# Replacing residues in a nanobody against Asuc_0343

The target is the UPF0225 protein Asuc_0343 from Actinobacillus succinogenes.

Target sequence: MTALCPCQSGLDYADCCEPFHSFKTCPQTAEQLMRSRYCAYVLKNIDYVIQTTVPGQQAQLDKTLLQDWANDTSWTGLQIVRHQPAVSKIHSKVEFNAFFKVNDEKQTHNENSLFVKIDGRWYFVDSTVELPNQKHPCLCGSGKKFKHCCGAYL

Starting nanobody, numbered sequentially along its chain: QLQLVESGGGLVQAGGSLRLSCTASGSTVAMGWFRQGPGKEREFVAYINVLSGNTYYADSVKGRFTISRDNAKNTLYLQMNSLKSEDTAVYYCAAAQNPLGGILVWGKGTRVTVSS

Predicted starting complex, target first:
């Protein structure tokens, strides 16, 4: 029995996010990645959330707190507001609203997220935490200065 | 960038109490306390979900420590009672801002010393 994908694509999970979560295939667009990460939060698949965060930030993730947060949160929907698939050759932006409930009160999280493509795979860049100095190498491993790479789009 | 400022550390006799405070410069979805004792790795102490109010504690502090938050002042508290020498550590406030992220922002810490 196949249930609809929590990512709100309208497809069954088996035909939408499951291949990504099982690492059988990888998202081909930043929007697919963003939907699959939202879906991972709904399903409490923290390993996927960690592995799809830009590698330079993965060591800063606390798996236990991510798991606790996922367990405390009732996600109720996702709305893609805007997808800018190519703000550069390797950068994309996706603006979305993620809906959730806490103590039966509806909450909305709006974010215009940056995604970067590294060796053919899309990754989320978390801009809420300490970022490299503008002249230092970018967190994506491109070898460019941060201000001329991911930093230009944050 | 979120800034976290801890206060309230000090020297206290075993069996005594202290209250730590942490003020956040912006909104958070989760806040907590961690500590690092001499020669030890940083360890979890307590955590609060800012929106639900749900709290979580390390086994070593259950029944002795209470985490709470003043929403109006954007301030996190740790009430530490029945202090033991093992509680001697630098205490760090930590917070998350992104409900779909999970990377913690850290304060600079406040020292607590429990003398026997």
């Amino acid at each position: 029995m196949t249930a609809l994908c929590p990512c709100q694509s309208g497809l069954d999970y088996a035909d939408c996010c499951e291949p990504f979560h099982s690492f059988k295939t990888c998202p081909q667009t930043a929007e697919q990645l963003m939907r699959s990460r939202y879906c991972a939060y709904v399903l409490k698949n923290i390993d996927y959330v960690i592995q799809t965060t830009v590698p330079g930030q993965q060591a800063q993730l606390d798996k236990t707190l991510l798991q606790d947060w996922a367990n405390d949160t009732s996600w109720t929907g996702l709305q893609i507001v805007r997808h800018q698939p190519a703000v550069s050759k390797i950068h994309s932006k996706v603006e979305f609203n993620a809906f959730f409930k806490v103590n039966d009160e509806k909450q909305t999280h709006n974010e215009n997220s940056l995604f970067v493509k590294i060796d053919g795979r899309w990754y989320f860049v978390d801009s809420t935490v300490e970022l490299p100095n503008q002249k230092h190498p970018c967190l994506c491993g491109s070898g460019k200065k941060f201000k001329h790479c991911c930093g230009a789009y944050l | 960038q979120l800034q976290l400022v801890e206060s309230g550390g000090g020297l206290v006799q075993a069996g005594g109490s202290l209250r730590l405070s942490c003020t956040a410069s912006g909104s958070t979805v989760a806040m907590g306390w961690f500590r690092q004792g001499p020669g030890k790795e940083r360890e979890f102490v307590a955590y609060i979900n800012v929106l639900s109010g749900n709290t979580y504690y390390a086994d070593s502090v259950k029944g002795r420590f209470t985490i709470s938050r003043d929403n109006a002042k954007n301030t996190l508290y740790l009430q530490m009672n029945s202090l033991k020498s093992e509680d001697t550590a630098v205490y760090y406030c930590a917070a998350a801002q992104n409900p779909l992220g999970g990377i913690l922002v850290w304060g600079k810490g406040t020292r607590v010393t429990v003398s026997s």

All structures and changes in binding described here come from computation, not measurement.

## Round 1: Tyr56His and Leu104Asn

Q: The binder's Tyr56 lies against and hydrogen-bonds to target Asp72, while its Leu104 rests on target Leu65. What do histidine and asparagine do in their places?

A: The pair is predicted to bind more weakly than the starting design, which remains the running best. His56 hydrogen-bonds to target Asp68 and Asp72, but Asn104 leaves Leu65 for target Thr128. Losing the hydrophobic contact between leucines may be the cost, though neither replacement is tested alone.

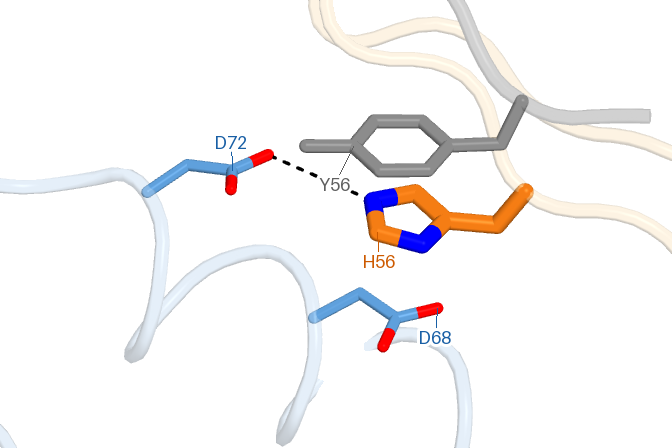
Tyr56His beside target Asp68 and Asp72, with the old side chain gray, the new one orange and target residues blue. Only one of the repeated predictions is pictured each time, with dashes for its possible hydrogen bonds; only those that persist from model to model count as bonds in the text.

## Round 2: Val29Met and Ser52Thr

Q: Binder Val29 touches target Trp69, and binder Ser52 has a backbone hydrogen bond with target Asn103. How do methionine and threonine compare?

A: Together they are expected to reduce affinity. Met29 still meets Trp69, but Thr52 only grazes the target, and the lost hydrogen bond may contribute.

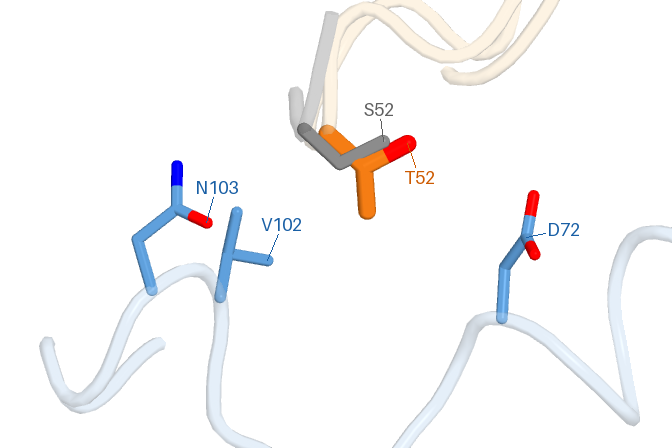
Ser52Thr with target Asp72, Val102 and Asn103.

## Round 3: Gly102Tyr and Ile103Leu

Q: Binder Gly102 makes little contact, while its neighbor Ile103 nestles among target Gln57, Gln60, Leu61, Asp126 and Val129. What follows from tyrosine and leucine here?

A: Predicted binding is about the same, and the pair is not kept. Leu103 preserves the isoleucine's contacts, while Tyr102 meets target Leu66 and Trp69, hydrogen-bonding to the latter. Binder Pro99 loses target Trp75, so gains and losses may cancel.

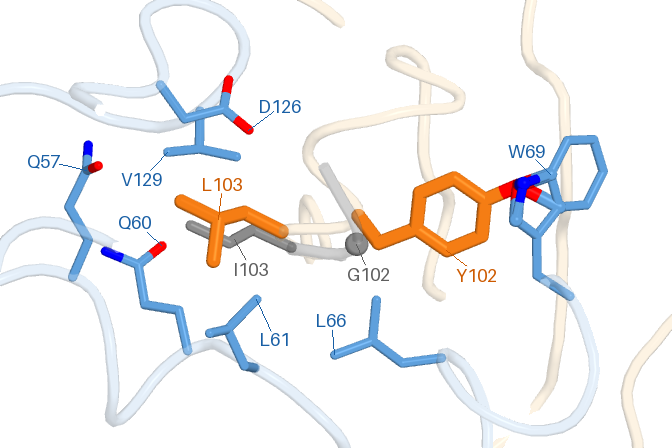
Gly102Tyr and Ile103Leu with target Gln57, Gln60, Leu61, Leu66, Trp69, Asp126 and Val129.

## Round 4: Pro99Gln

Q: Binder Pro99 sits against target Trp69, Trp75 and His109, with a backbone hydrogen bond to Trp69. What happens with glutamine?

A: The calculation strongly disfavors it. No reliable bound structure emerges, so new contacts cannot be assigned. Proline's rigid ring probably shapes the loop and fits these aromatic neighbors in a way that flexible, polar glutamine cannot.

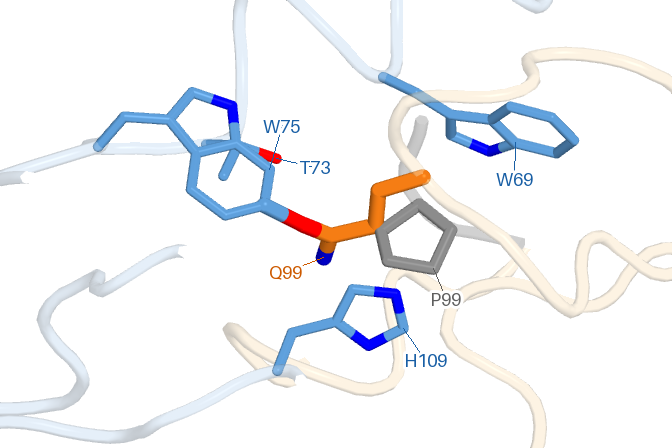
Pro99Gln with target Trp69, Thr73, Trp75 and His109.

## Round 5: Leu51Val

Q: Binder Leu51 leans on Phe100 and Val102 in a target strand. Does shortening it to valine matter?

A: Little change in affinity is expected, and leucine stays. Val51 keeps target Val102 and trades Phe100 for Gln107, suggesting that this position need not reach the aromatic ring.

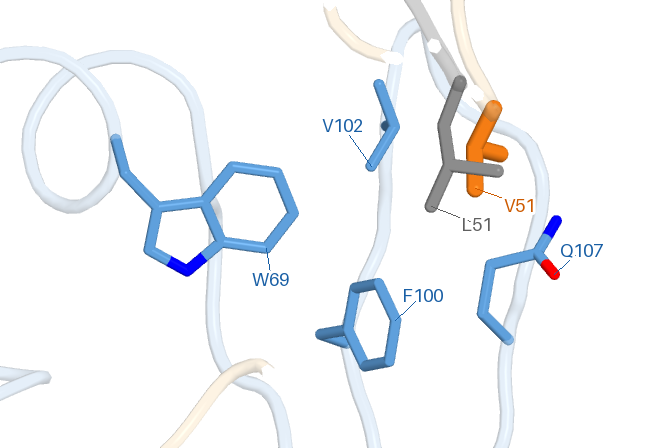
Leu51Val with target Trp69, Phe100, Val102 and Gln107.

## Round 6: Gly102Tyr and Ile103Lys

Q: Binder Gly102 only skims the target, whereas Ile103 fills the site around target Leu61 and Val129. How do tyrosine and lysine fare?

A: This design is predicted to bind far more weakly, and its placement is uncertain. It differs from the round 3 design only in having lysine for leucine, which points to Lys103. A long, charged side chain probably suits this partly hydrophobic site poorly, despite target Asp126 nearby.

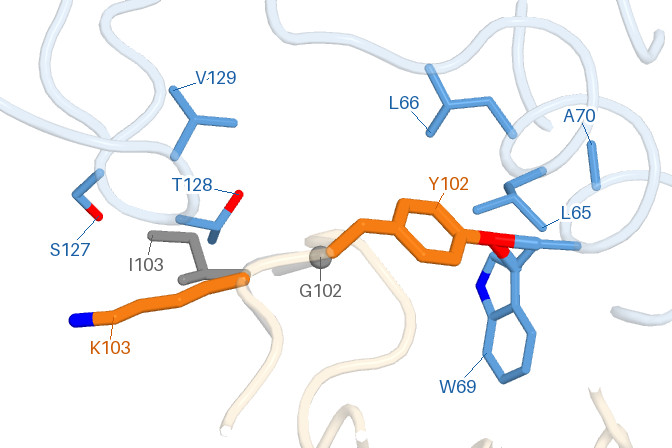
Gly102Tyr and Ile103Lys, with the old binder laid onto the new pose, near target Leu65, Leu66, Trp69, Thr128 and Val129.

## Round 7: Asn54Ser

Q: Binder Asn54 brushes Asp72 on a target helix. What does the smaller serine do?

A: The calculation has no clear preference, so asparagine remains. Ser54 hydrogen-bonds to Asp72, but such a bond may do little more than replace one with water.

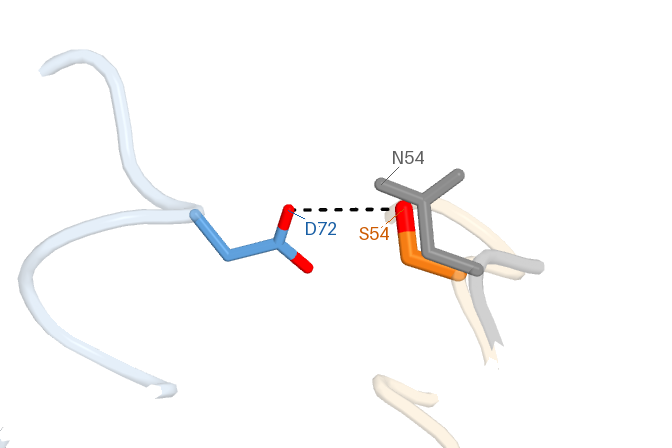
Asn54Ser beside target Asp72.

## Round 8: Gly101Met

Q: The backbone of binder Gly101 hydrogen-bonds to target Tyr41. What comes of adding a methionine side chain?

A: Expected affinity hardly moves, and glycine is retained. Met101 reaches target Phe124, Asp126 and Thr128 but gives up the bond to Tyr41, plausibly an even exchange.

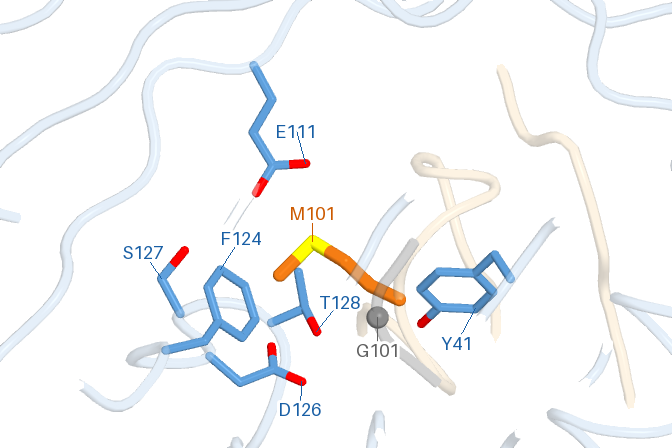
Gly101Met with target Tyr41, Phe124, Asp126 and Thr128.

## Round 9: Asn98Thr and Ile103Gln

Q: Binder Asn98 hydrogen-bonds to target His109 and Glu111, and binder Ile103 lies by target Leu61 and Val129. What if they become threonine and glutamine?

A: The pair is expected to hurt binding greatly, and no dependable arrangement of the complex is found. Threonine may fall short of asparagine's partners, or glutamine may fit poorly at 103; their effects cannot be separated.

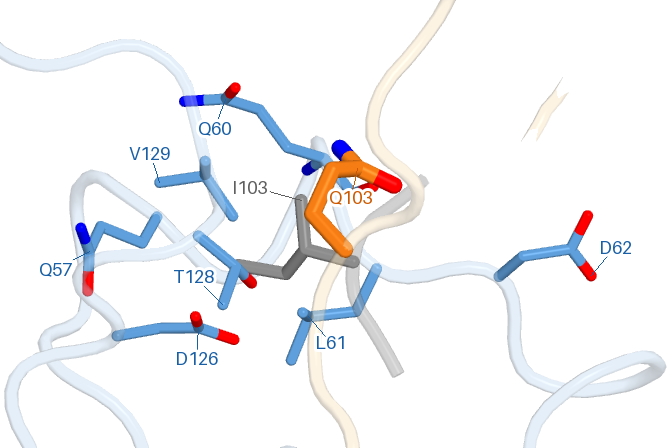
Ile103Gln with target Gln57, Gln60, Leu61, Asp126 and Val129.

## Round 10: Asn54Arg and Ile103Asn

Q: Binder Asn54 scarcely reaches target Asp72, while binder Ile103 contacts the patch around target Gln60 and Leu61. What do arginine and asparagine bring?

A: Binding is predicted to stay level, so neither is adopted. Arg54 forms a salt bridge with Asp72. Binder Asn103 retains target Gln60, Leu61 and Val129 and makes backbone-mediated hydrogen bonds with Leu61 and Asp126. A short polar residue seems tolerable here, although the salt bridge could mask a cost.

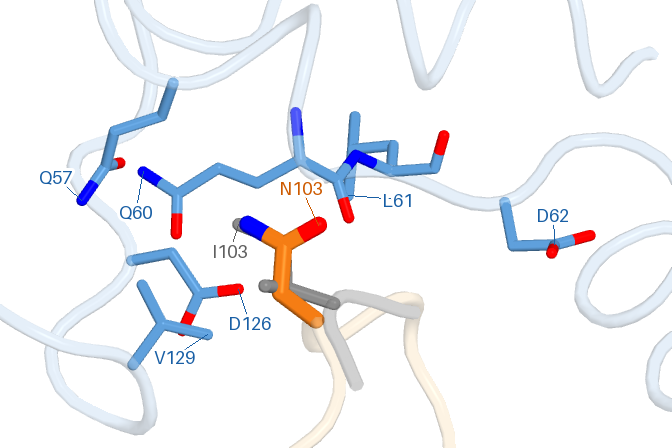
Ile103Asn with target Gln57, Gln60, Leu61, Asp126 and Val129.

## Round 11: Leu51Trp

Q: Binder Leu51 touches target Phe100 and Val102. How does the much larger tryptophan compare?

A: It is expected neither to help nor to hurt, and is set aside. Trp51 keeps those partners and adds target Trp69, while binder Asn98 loses its bond to target His109. As with valine, size seems to matter little here.

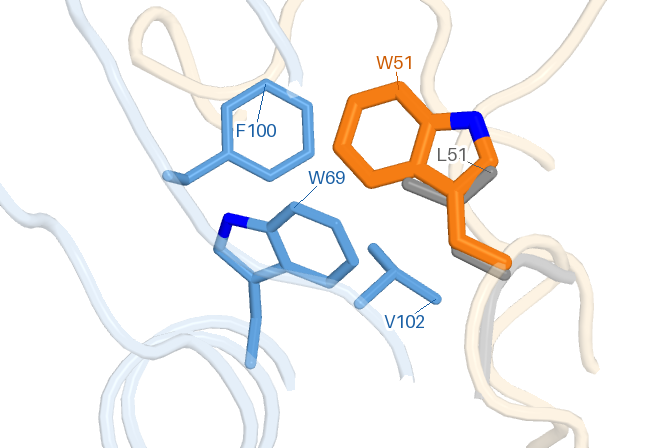
Leu51Trp with target Trp69, Phe100 and Val102.

## Round 12: Leu100Trp

Q: Binder Leu100 tucks among target Tyr41, Trp75 and Phe96, with a backbone hydrogen bond to Tyr41. What does tryptophan do there?

A: Weaker binding is predicted, with no trustworthy structure to show new contacts. The aromatic pocket probably has room for leucine but not for a broad, rigid indole ring.

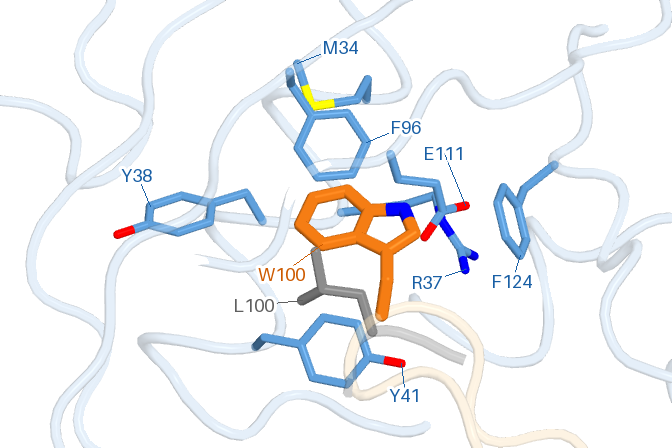
Leu100Trp with target Arg37, Tyr38, Tyr41, Phe96 and Phe124.

## Round 13: Ile103Leu

Q: Binder Ile103 meets target Gln57, Gln60, Leu61, Asp126 and Val129. What does leucine do on its own?

A: It is expected to enhance affinity and joins the running best. Leu103 has the same partners, so these do not explain the gain, though its different branching may let the loop settle better. Nearby, the backbone bond of binder Leu100 switches from target Tyr41 to Arg37.

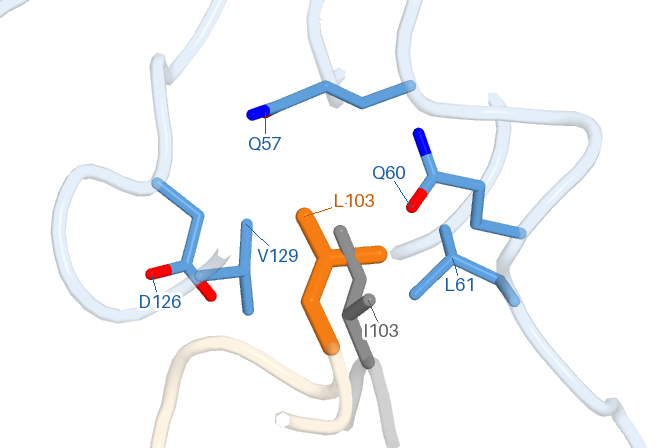
Ile103Leu with target Gln57, Gln60, Leu61, Asp126 and Val129.

## Round 14: Val29Ile

Q: Binder Val29 rests on target Trp69. Does isoleucine's extra carbon make a difference?

A: Predicted affinity is essentially unchanged, so valine stays. Ile29 touches the same tryptophan and is apparently too short to find another partner.

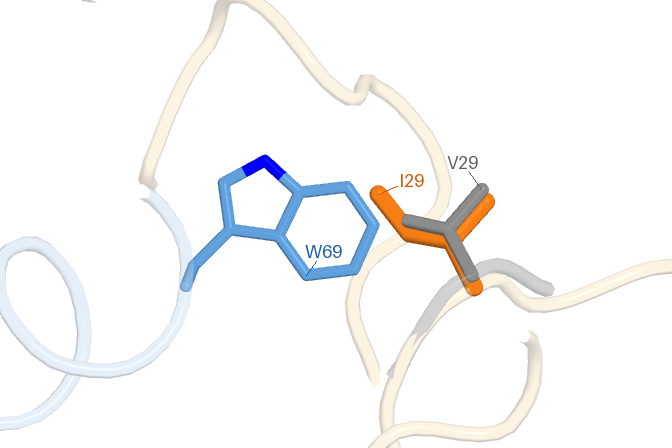
Val29Ile beside target Trp69.

## Round 15: Gly102Phe

Q: Binder Gly102 makes only glancing contact with target Tyr41, Leu61, Leu66 and Asp126. What happens with phenylalanine?

A: The design is predicted to bind far more tightly and becomes the running best. Phe102 lies against Leu65, Leu66 and Trp69 on a target helix, probably burying hydrophobic surface that glycine leaves uncovered. Binder Leu100 and Gly101 also regain backbone bonds to Tyr41. Tyrosine brings no such gain alongside the same Leu103 in round 3, suggesting that its hydroxyl is a liability despite forming a hydrogen bond.

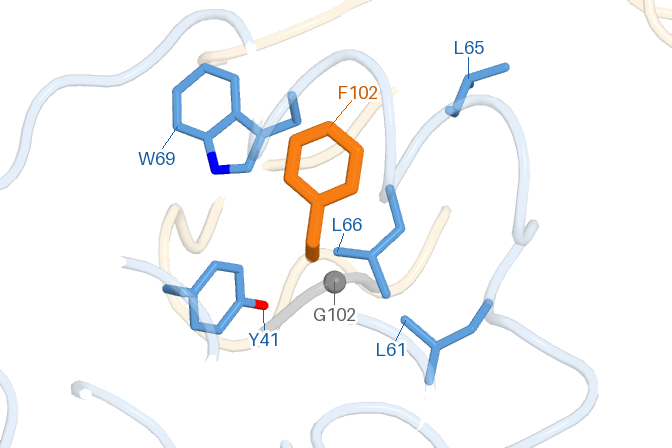
Gly102Phe with target Tyr41, Leu61, Leu65, Leu66 and Trp69.

## Round 16: Ser52Ile and Leu104Thr

Q: Binder Ser52 now hardly meets the target, while binder Leu104 touches target Leu65 and bonds backbone to backbone with Gln60. How do isoleucine and threonine fare?

A: A large reduction in affinity is expected. Ile52 contacts target Asp72, and binder Asn49 loses its hydrogen bond there. Thr104 abandons Leu65 and Gln60 for target Thr128 and Val129. The echo of round 1 suggests that leucine matters at 104, though Ile52 may share the blame.

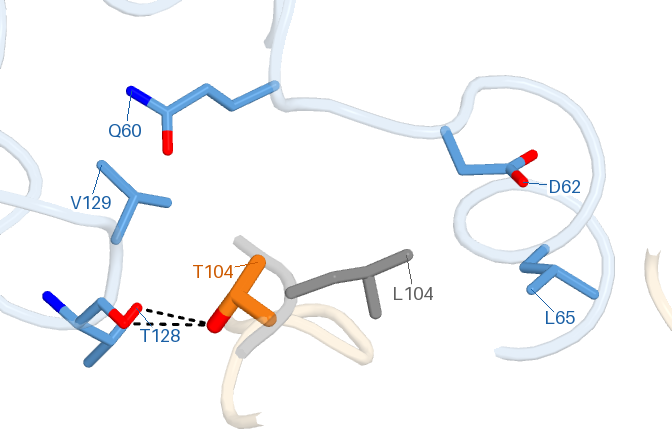
Leu104Thr with target Gln60, Asp62, Leu65, Thr128 and Val129.

## Round 17: Val29Phe and Leu51Tyr

Q: Binder Val29 contacts target Trp69, and binder Leu51 contacts target Phe100 and Val102. What if both become aromatic?

A: The calculation disfavors the pair. Phe29 adds target Phe100 and Tyr51 adds target Gln107, but binder Phe44 loses target Leu65 and binder Asn98 its bond to target His109. Since position 51 tolerates tryptophan, the trouble may be crowding between the new rings.

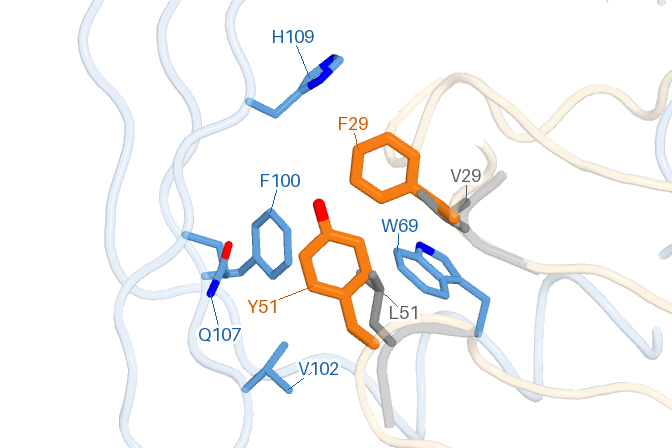
Val29Phe and Leu51Tyr with target Trp69, Phe100, Val102, Gln107 and His109.

## Round 18: Leu103Trp

Q: Binder Leu103 spans target Gln57, Gln60, Leu61, Asp126 and Val129. What is the effect of tryptophan?

A: It is expected to hurt binding severely. Trp103 leaves Gln57, Gln60 and Leu61 to lie on target Phe124, Asp126, Thr128 and Val129, hydrogen-bonding to Asp126 and Thr128. The ring is probably too bulky for the original site and disturbs the loop, where binder Leu100 loses its bond to target Arg37.

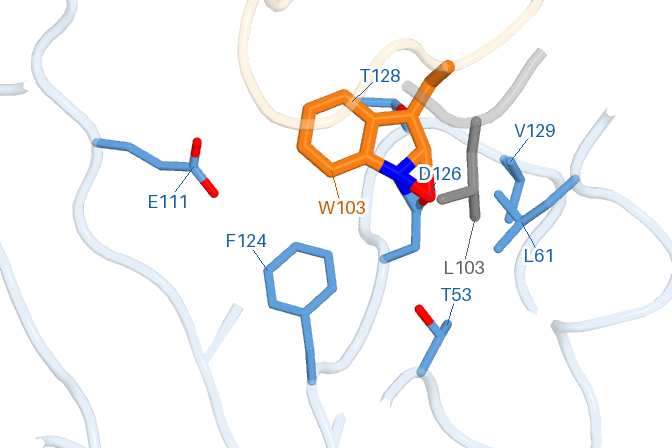
Leu103Trp with target Leu61, Phe124, Asp126, Thr128 and Val129.

## Round 19: Val29Tyr and Leu103Gly

Q: Binder Val29 touches target Trp69, and binder Leu103 occupies the site around target Leu61 and Val129. What do tyrosine and glycine do together?

A: The pair is favored by the calculation and enters the running best. Tyr29 spans target Trp69 and Phe100. Gly103 gives up leucine's packing but makes a backbone hydrogen bond to target Asp126, while binder Trp106 gains a bond to target Gln60. Wider aromatic contact, a more adaptable loop, or both could account for the gain.

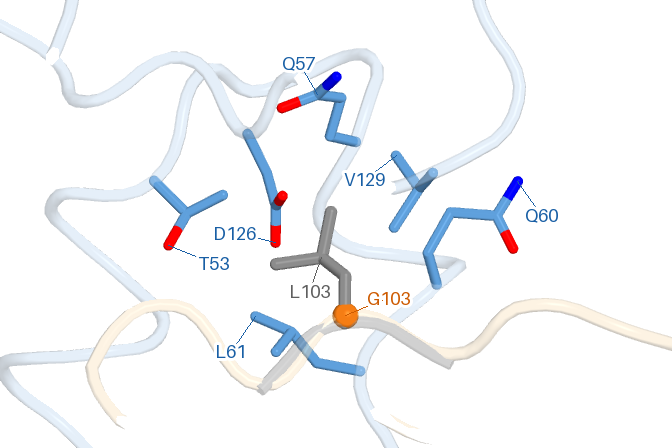
Leu103Gly with target Gln57, Gln60, Leu61, Asp126 and Val129.

## Val29Tyr, Gly102Phe and Ile103Gly together

The overall best carries these replacements, with position 103 reaching glycine by way of leucine. It is predicted to bind far more tightly than the starting nanobody, and its interface is modelled with confidence.

Final sequence: QLQLVESGGGLVQAGGSLRLSCTASGSTYAMGWFRQGPGKEREFVAYINVLSGNTYYADSVKGRFTISRDNAKNTLYLQMNSLKSEDTAVYYCAAAQNPLGFGLVWGKGTRVTVSS

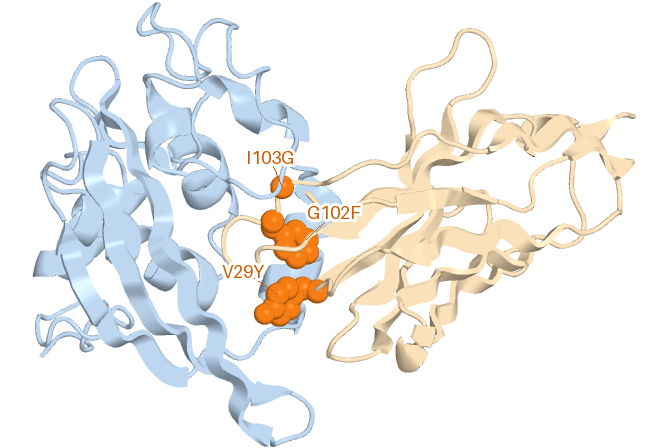
The whole final complex, with the target pale blue, the binder pale orange and side chains that differ from the start as orange spheres.

## What this target wants from a binder

The predictions favor hydrophobic cover for the target helix bearing Leu65, Leu66 and Trp69, and binder Phe102 gives the clearest single gain. In the same binder loop, they favor rigid Pro99 against target Trp69 and medium-sized Leu100 among target Tyr41, Trp75 and Phe96.

Evidence from paired replacements is less direct, but supports binder Leu104 on target Leu65, binder Asn98 bonded to target Glu111, and binder Tyr29 across target Trp69 and Phe100. At binder position 103, leucine is favored, as is glycine when accompanied by Tyr29.

The calculations argue against glutamine at binder position 99, tryptophan at 100 or 103, and lysine at 103, and more tentatively against polar residues at 104 or aromatic rings at both 29 and 51. Extra contacts from positions 51, 54 and 101 bring no clear predicted benefit, so a new contact is best judged alongside what it displaces.